# Tuning a minibinder against a DUF4783 domain-containing protein

The surface this 94-residue helical minibinder covers is a stretch of β-strands and adjoining loops on a DUF4783 domain-containing protein, with a mix of aromatic, aliphatic and charged side chains. All structures and outcomes here are computed predictions, with no experimental check.

Target sequence: MKNLIFLMFLVPAIAFANNQQNNPALEAISTALGAGDVNALSKYLADNVEISIQDKEQTYAKAKAMEVLKGFFDSNKPKAFAQVHKGQSRENSDQYCIGNLSATAGSYRVYLYLKVNGSNISIQEMRFDKE

Starting binder: SEAMEELIEELELATKRFLLFYPEYEKEFREFLKEVAEKAKEIAEEGGEEEEIEELLEEIEEQEKLWGQLGDELIITFFKQVKTIVKNFFEKLQ

In silico complex, binder last:
């Protein structure tokens, strides 16, 4: 089998700091995740959202996404959600957040991709990977 | 062929979203995308043997560890996403 060959350059020092403490939508999303509050999350779900739970990914219309998330939270009742890492795109206003969801059956690494159009902020992708 | 189109589309989307946050890595990560897609195609055309699939996943994991030495959570998440996309591609073929 042929090996993958990647060009290895000197990895540049990344001077990247995101101290965005005034992101009310992300704070509302974080609070909703930690409470398992699907209705609160629904305010931020895109019309079609990609949801991946433990390598099973599918795109759902918003109403179906709410059902999927309710099922997930019913089986994994959240205790807390902590933001671990976040950033803002340099080319547009889109954002990401990576956090830890503590739930009854264990912890999940959560990735959120947020599309930002002016004052409209929507979750386009959610990934839940059990740790 | 339908599975291959989905693989390419999913890899492109993941890379496009990642590069919104790290545009300086465009060349490296697009070359990575191309290599993963080409290797997945070769394995599928040669019968999709589990040993070859596992080797590809291990090579992606090696890149995850190498780039993960920067300590950047988004970079780590990107490689985990690529592994998921590749796993799902081969599961659809079986």
């Amino acid at each position: 089998m042929k090996n993958l060959i990647f060009l290895m350059f000197l990895v540049p020092a990344i001077a990247f700091a995101n101290n965005q403490q005034n992101n009310p939508a992300l704070e509302a999303i974080s609070t909703a995740l930690g409470a398992g509050d699907v209705n609160a999350l629904s305010k931020y779900l895109a019309d079609n959202v990609e949801i991946s739970i433990q390598d099973k990914e599918q795109t759902y219309a918003k109403a179906k996404a709410m059902e999927v998330l309710k099922g997930f939270f019913d089986s994994n009742k959240p205790k807390a959600f902590a933001q671990v890492h976040k950033g803002q795109s340099r080319e547009n206003s889109d954002q990401y957040c990576i956090g830890n969801l503590s739930a009854t059956a264990g912890s999940y690494r959560v990735y959120l991709y947020l599309k930002v159009n002016g004052s409209n902020i929507s979750i386009q992708e959610m990934r839940f990977d059990k740790e | 062929s339908e599975a291959m189109e989905e693989l390419i589309e999913e890899l492109e989307l993941a890379t496009k979203r990642f590069l919104l946050f790290y545009p300086e890595y465009e060349k490296e990560f697009r070359e990575f995308l191309k290599e993963v897609a080409e290797k997945a195609k070769e394995i599928a055309e040669e019968g999709g043997e589990e040993e070859e699939i596992e080797e590809l996943l291990e090579e992606i994991e090696e890149q995850e560890k190498l780039w993960g030495q920067l300590g950047d959570e988004l970079i780590i998440t990107f490689f985990k996403q690529v592994k998921t996309i590749v796993k799902n591609f081969f599961e659809k073929l079986q």

Each round makes substitutions in the working design, meaning the best binder so far, and compares the variant with it.

## Round 1: E24Y and I76E

Binder E24, in a loop, forms a salt bridge with target R90, while I76 on helix 4 only grazes target R109. Benchmarked against the working design, the variant ranks far lower for predicted binding and is dropped. No reliable bound arrangement emerges, and the two effects cannot be separated.

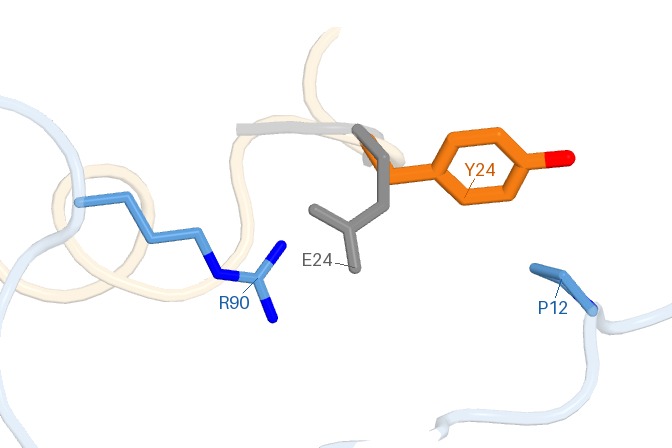
E24Y laid onto the earlier design's pose, with the old side chain gray, the new one orange, and target P12 and R90 blue. Dashes in these pictures mark polar contacts in a single prediction; the discussion ignores those that don't recur across predictions.

## Round 2: I85K

Binder I85, on helix 4, has no consistent target contact. Given I85K, the variant is expected to surpass the working design in binding, and it is carried forward. The lysine forms salt bridges with target E50 and E57. These probably outweigh its closeness to the positive target R127 and the loss of two links, from binder R17 to target E50 and from binder T84 to target R127.

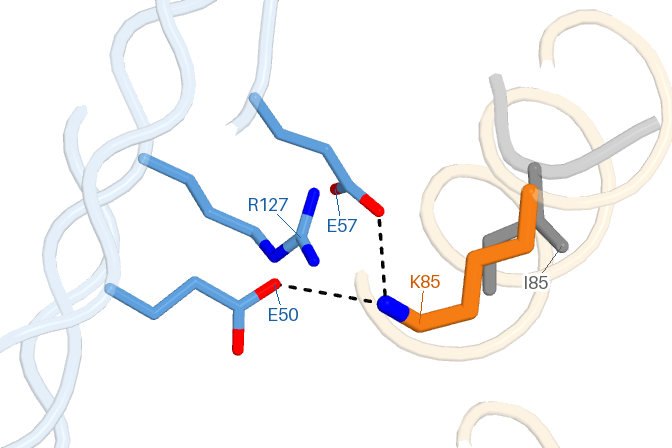
I85K with target E50, E57 and R127.

## Round 3: F21Q and W67I

Binder F21, on helix 1, nestles against target G87, Q88, S89, D94, Q95, Y96 and Y113. Binder W67, on helix 3, brushes target M8 and F9. With both substitutions, the binder is predicted to bind far less avidly. It has no dependable placement, plausibly because the F21 ring is gone, although W67I may contribute.

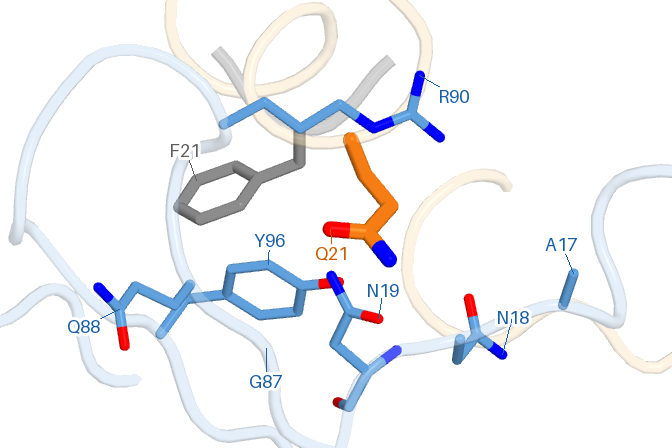
F21Q with target residues including G87, Q88, R90 and Y96.

## Round 4: L74W

Binder L74, on helix 4, rests on target Y96, I98 and Y111. Against the working design, L74W ranks far lower for computed binding. The complex cannot be modelled with confidence, and tryptophan may simply be too bulky for this hydrophobic patch.

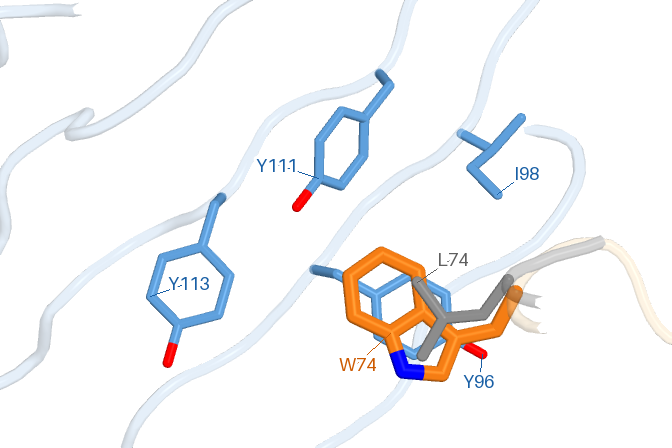
L74W with target Y96, I98, Y111 and Y113.

## Round 5: R17L

Binder R17, on helix 1, lies against target Y113 and pairs with target E125. The R17L variant is expected to fall far short of the working design in binding. No trustworthy pose results. Leucine has neither arginine's reach nor its charge, so the missing salt bridge is a likely cause.

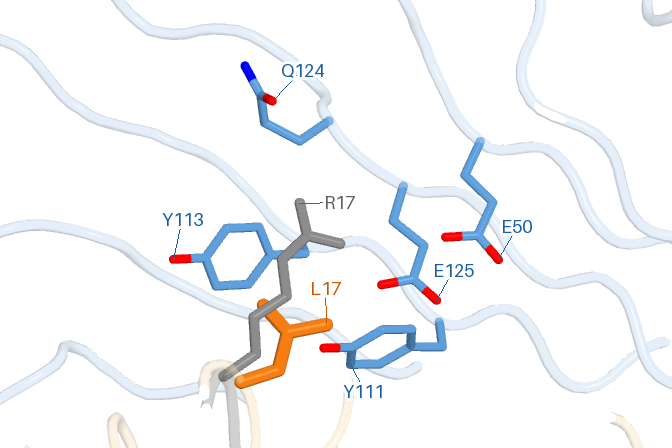
R17L laid onto the earlier design's pose, with target E50, Y113 and E125.

## Round 6: K39W

Binder K39, on helix 2, has no lasting partner in the working design. With K39W, predicted binding stays about as before, so lysine remains. Tryptophan touches target K2 and N3, while binder E24 loses its salt bridge and binder E73 its packing against target R109. Contact with the target's N-terminus seems to offer little.

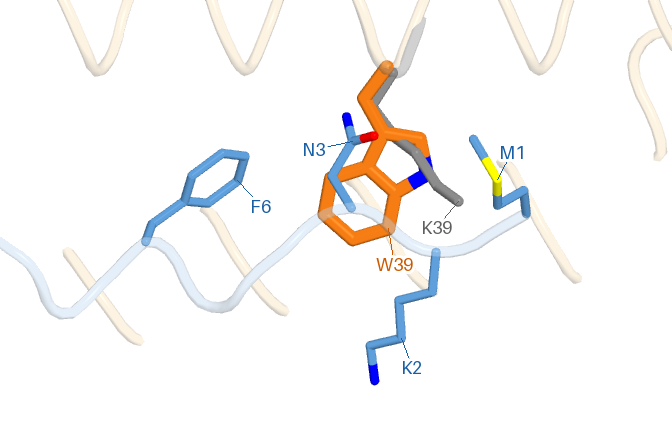
K39W with target M1, K2, N3 and F6.

## Round 7: F21Y and E52I

Binder F21 sits in its niche by target Y96 and Y113, and E52 on helix 3 touches target M1. Compared with the working design, the pair ranks far lower for predicted binding. No clear docking emerges. The niche may lack room for a hydroxyl, but E52I could also be responsible.

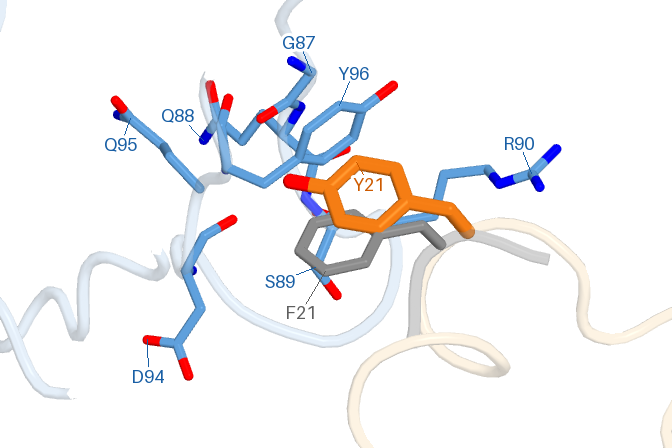
F21Y laid onto the earlier design's pose, with target Q88, S89, D94 and Y96.

## Round 8: Q63G and L74A

Binder Q63, on helix 3, leans on target F6, while binder L74 covers target Y96, I98 and Y111. Given both substitutions, binding is expected to fall far below that of the working design. Glycine holds no contact, and alanine reaches only target Y96. An underfilled patch could explain this, as could glycine destabilizing helix 3.

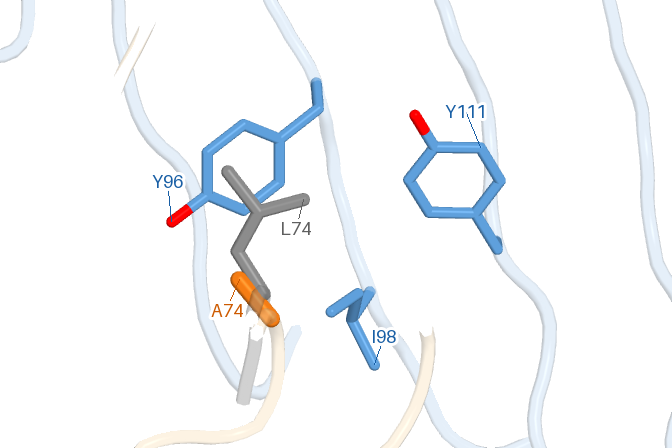
L74A with target Y96, I98 and Y111.

## Round 9: E35L

Binder E35, on helix 2, skims target L4 and I5. With E35L, the modelled binder holds on about as well as before, and the substitution is not kept. Leucine settles against target I5, and binder E73 stops packing against target R109. Again, extra N-terminal contact brings no apparent net benefit.

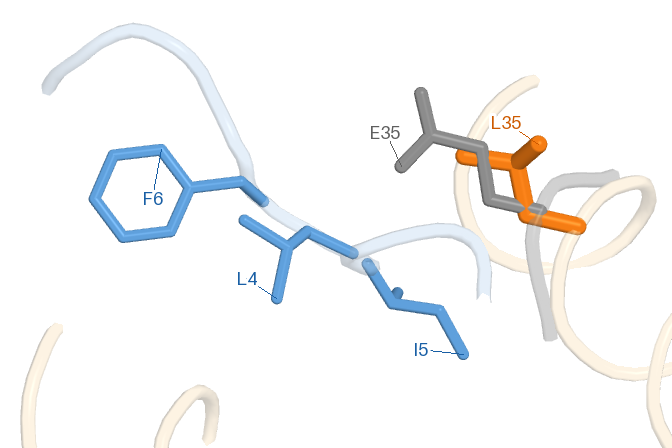
E35L with target L4, I5 and F6.

## Round 10: L20P

Binder L20, on helix 1, makes a backbone hydrogen bond to target S89 and touches target E91 and Y113. Measured against the working design's predicted binding, L20P ranks lower. Proline keeps target E91 and bonds backbone to backbone with target R90, but loses the other two partners. Binder F21 and L74 also shed some packing, suggesting that proline distorts the helix end and shifts the fit.

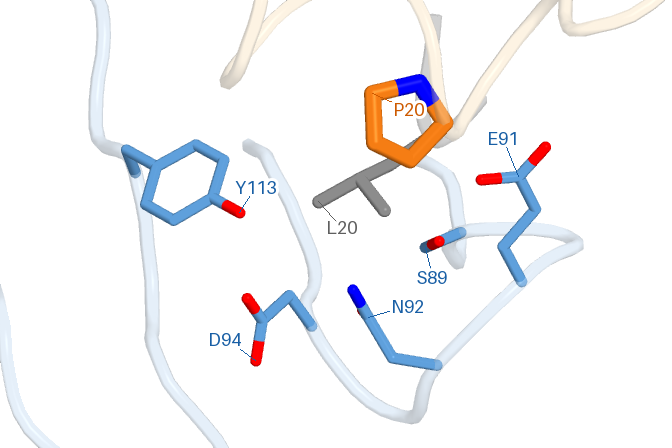
L20P with target S89, E91, N92 and Y113.

## Round 11: T77Y

Binder T77, on helix 4, hydrogen-bonds to target R109 and abuts target Y111. The T77Y variant is expected to trail the working design in binding by a wide margin. Tyrosine contacts target Y111 and R127 and hydrogen-bonds to target E125 instead. Binder L20 and F21 both lose packing, so the large ring may wedge helix 1 out of place.

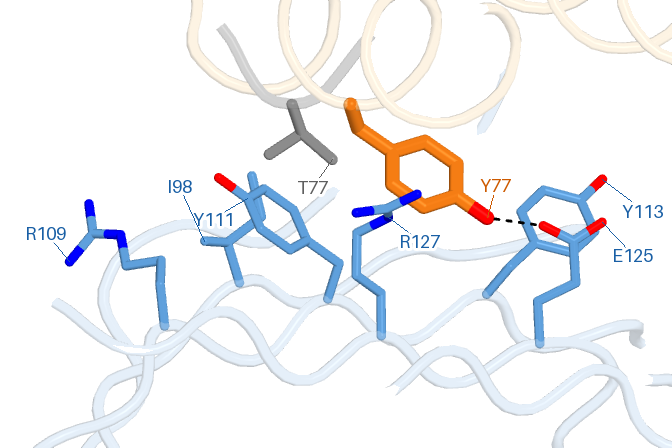
T77Y with target R109, Y111, E125 and R127.

## Round 12: F21H

Binder F21, whose contacts run from target G87 to Y113, now changes alone. With F21H, the binder is predicted to bind far less avidly. Histidine retains only target Q88, S89 and Y96, and new hydrogen bonds from helix 4 to target R127 do not compensate. The smaller, more polar ring probably fills the niche poorly.

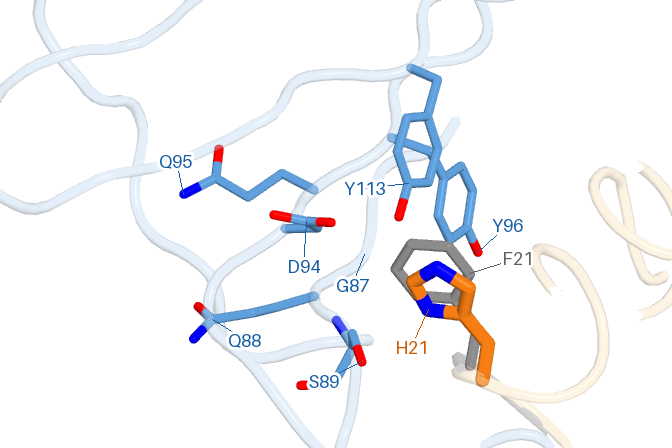
F21H with target G87, Q88, S89, D94, Q95, Y96 and Y113.

## Round 13: K85N

Binder K85 bridges target E50 and E57, close to target R127. Set beside the working design, K85N ranks lower for computed binding. Asparagine scarcely reaches target E57, and binder Q81 switches its hydrogen bond from target E125 to E57. Together with round 2, this suggests that the site rewards a long, positive side chain more than polarity alone.

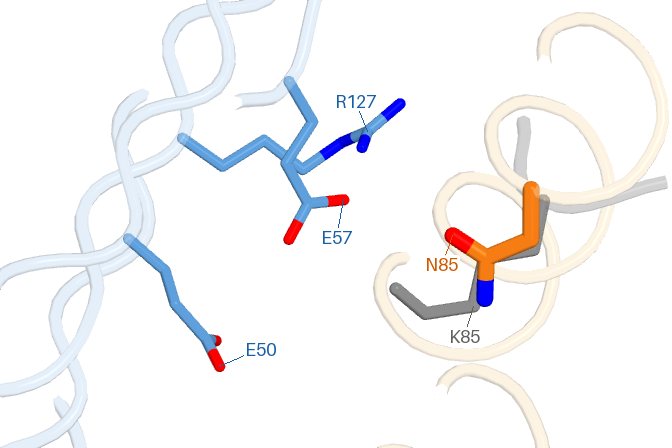
K85N with target E50, E57 and R127.

## Round 14: E24Q

Binder E24 still has its salt bridge to target R90. Given E24Q, the variant is expected to far surpass the working design in binding, and it takes over. Glutamine has no stable target contact, but binder L20 gains target N92, binder T84 meets target E57, and binder K80 makes a backbone hydrogen bond to target R127. Binder K85 also moves clear of that arginine, while binder E73 and Q81 lose some packing.

The binder may be seating itself better, though the contacts do not readily explain so large a gain. In hindsight, losing the salt bridge is unlikely to account for round 1 by itself.

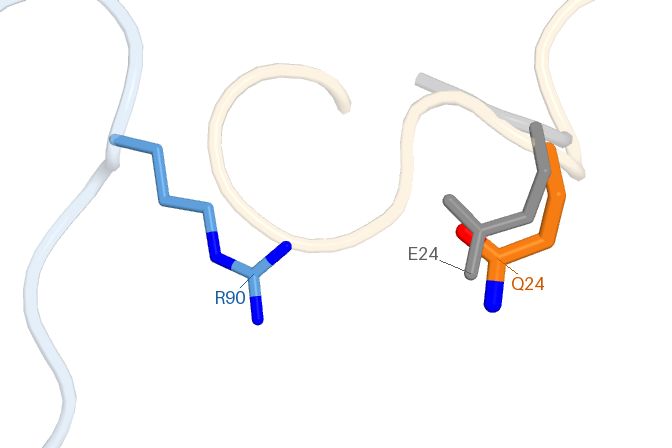
E24Q with target R90.

## Round 15: E10K and Y22R

Binder E10, on helix 1, sits near the like-charged target E57, and binder Y22, in a loop, has no steady partner. With both substitutions, the binder is predicted to bind more avidly, and both are kept. K10 forms a salt bridge with target E50, and R22 hydrogen-bonds to target Y96. Trading repulsion for attraction plausibly helps, but this round cannot divide the credit.

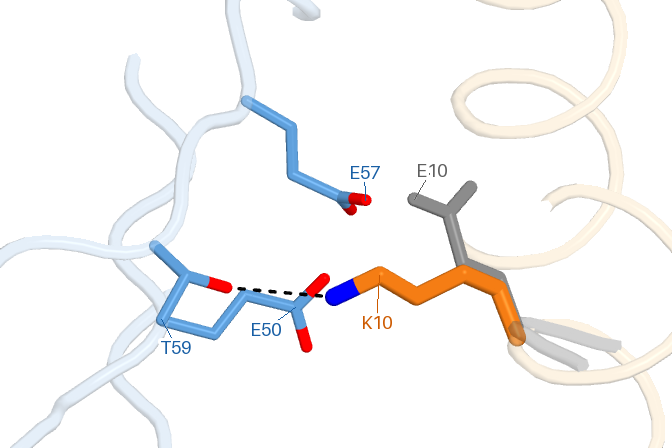
E10K with target E50, E57 and T59.

## Round 16: K10L

Binder K10 now pairs with target E50. Relative to the working design, K10L ranks lower for predicted binding. Leucine makes no persistent contact. Since binder R22 is unchanged, the lysine appears to contribute in its own right, probably through its charge.

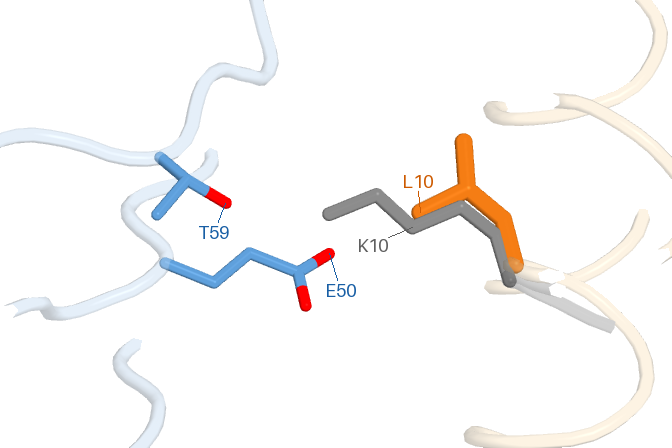
K10L with target E50 and T59.

## Round 17: T77V

Binder T77 still engages target R109 and Y111. Given T77V, the variant is expected to roughly equal the working design in binding, so threonine stays. Valine lies against target I98 and Y111, while the hydrogen bonds from this position and the binder E73 backbone to target R109 disappear. Read alongside T77Y, this suggests that compact shape matters more than the hydroxyl.

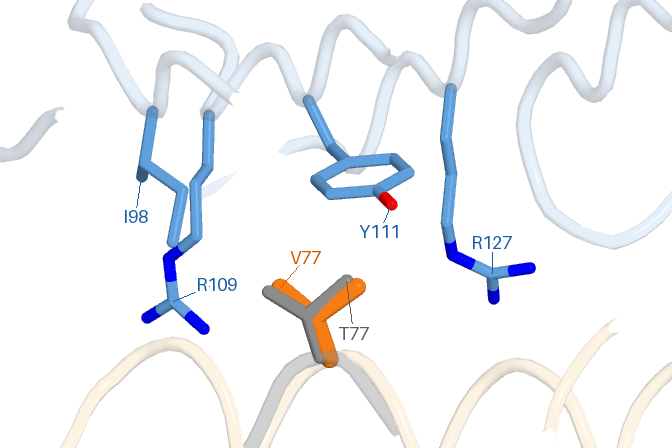
T77V with target I98, R109, Y111 and R127.

## The final design

The best design overall is that of round 15, carrying E10K, Y22R, E24Q and I85K. It ranks far above the start for predicted binding, with a confidently modelled interface.

Final binder: SEAMEELIEKLELATKRFLLFRPQYEKEFREFLKEVAEKAKEIAEEGGEEEEIEELLEEIEEQEKLWGQLGDELIITFFKQVKTKVKNFFEKLQ

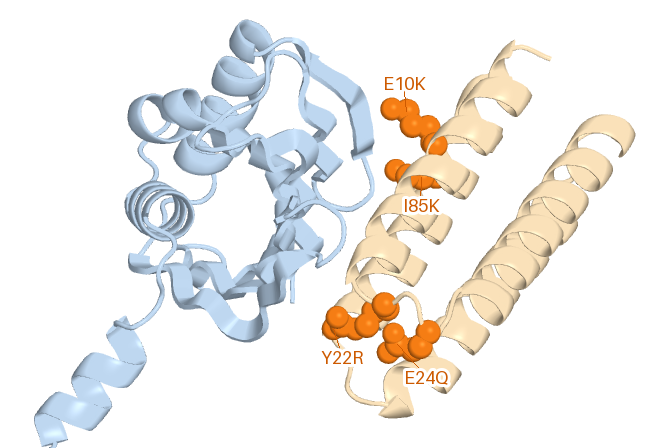
The whole final complex, with the target pale blue, the binder pale orange, and side chains that differ from the start as orange spheres.

## What this target wants from a binder

The predictions favor a closely fitted hydrophobic center. That means phenylalanine at binder position 21 for the niche by target Y96 and Y113, leucine at 74 over target Y96, I98 and Y111, and a compact threonine or valine at 77. Binder L20 extends the packing to the target loop at E91 and N92.

Around that center, they favor long, positive side chains facing the target's acids: binder R17 for target E125, binder K10 for target E50, and binder K85 for target E50 and E57. Glutamine is strongly preferred to glutamate at binder position 24. Binder R22 and the polar contacts of binder E73, K80, Q81, T84, K87 and N88 complete the interface, but none is tested alone.

The predictions argue against histidine at binder position 21, large aromatics at 74 or 77, proline at 20, and removing the positive charge at 10, 17 or 85. Added hydrophobic contact with the target's N-terminus brings no predicted gain.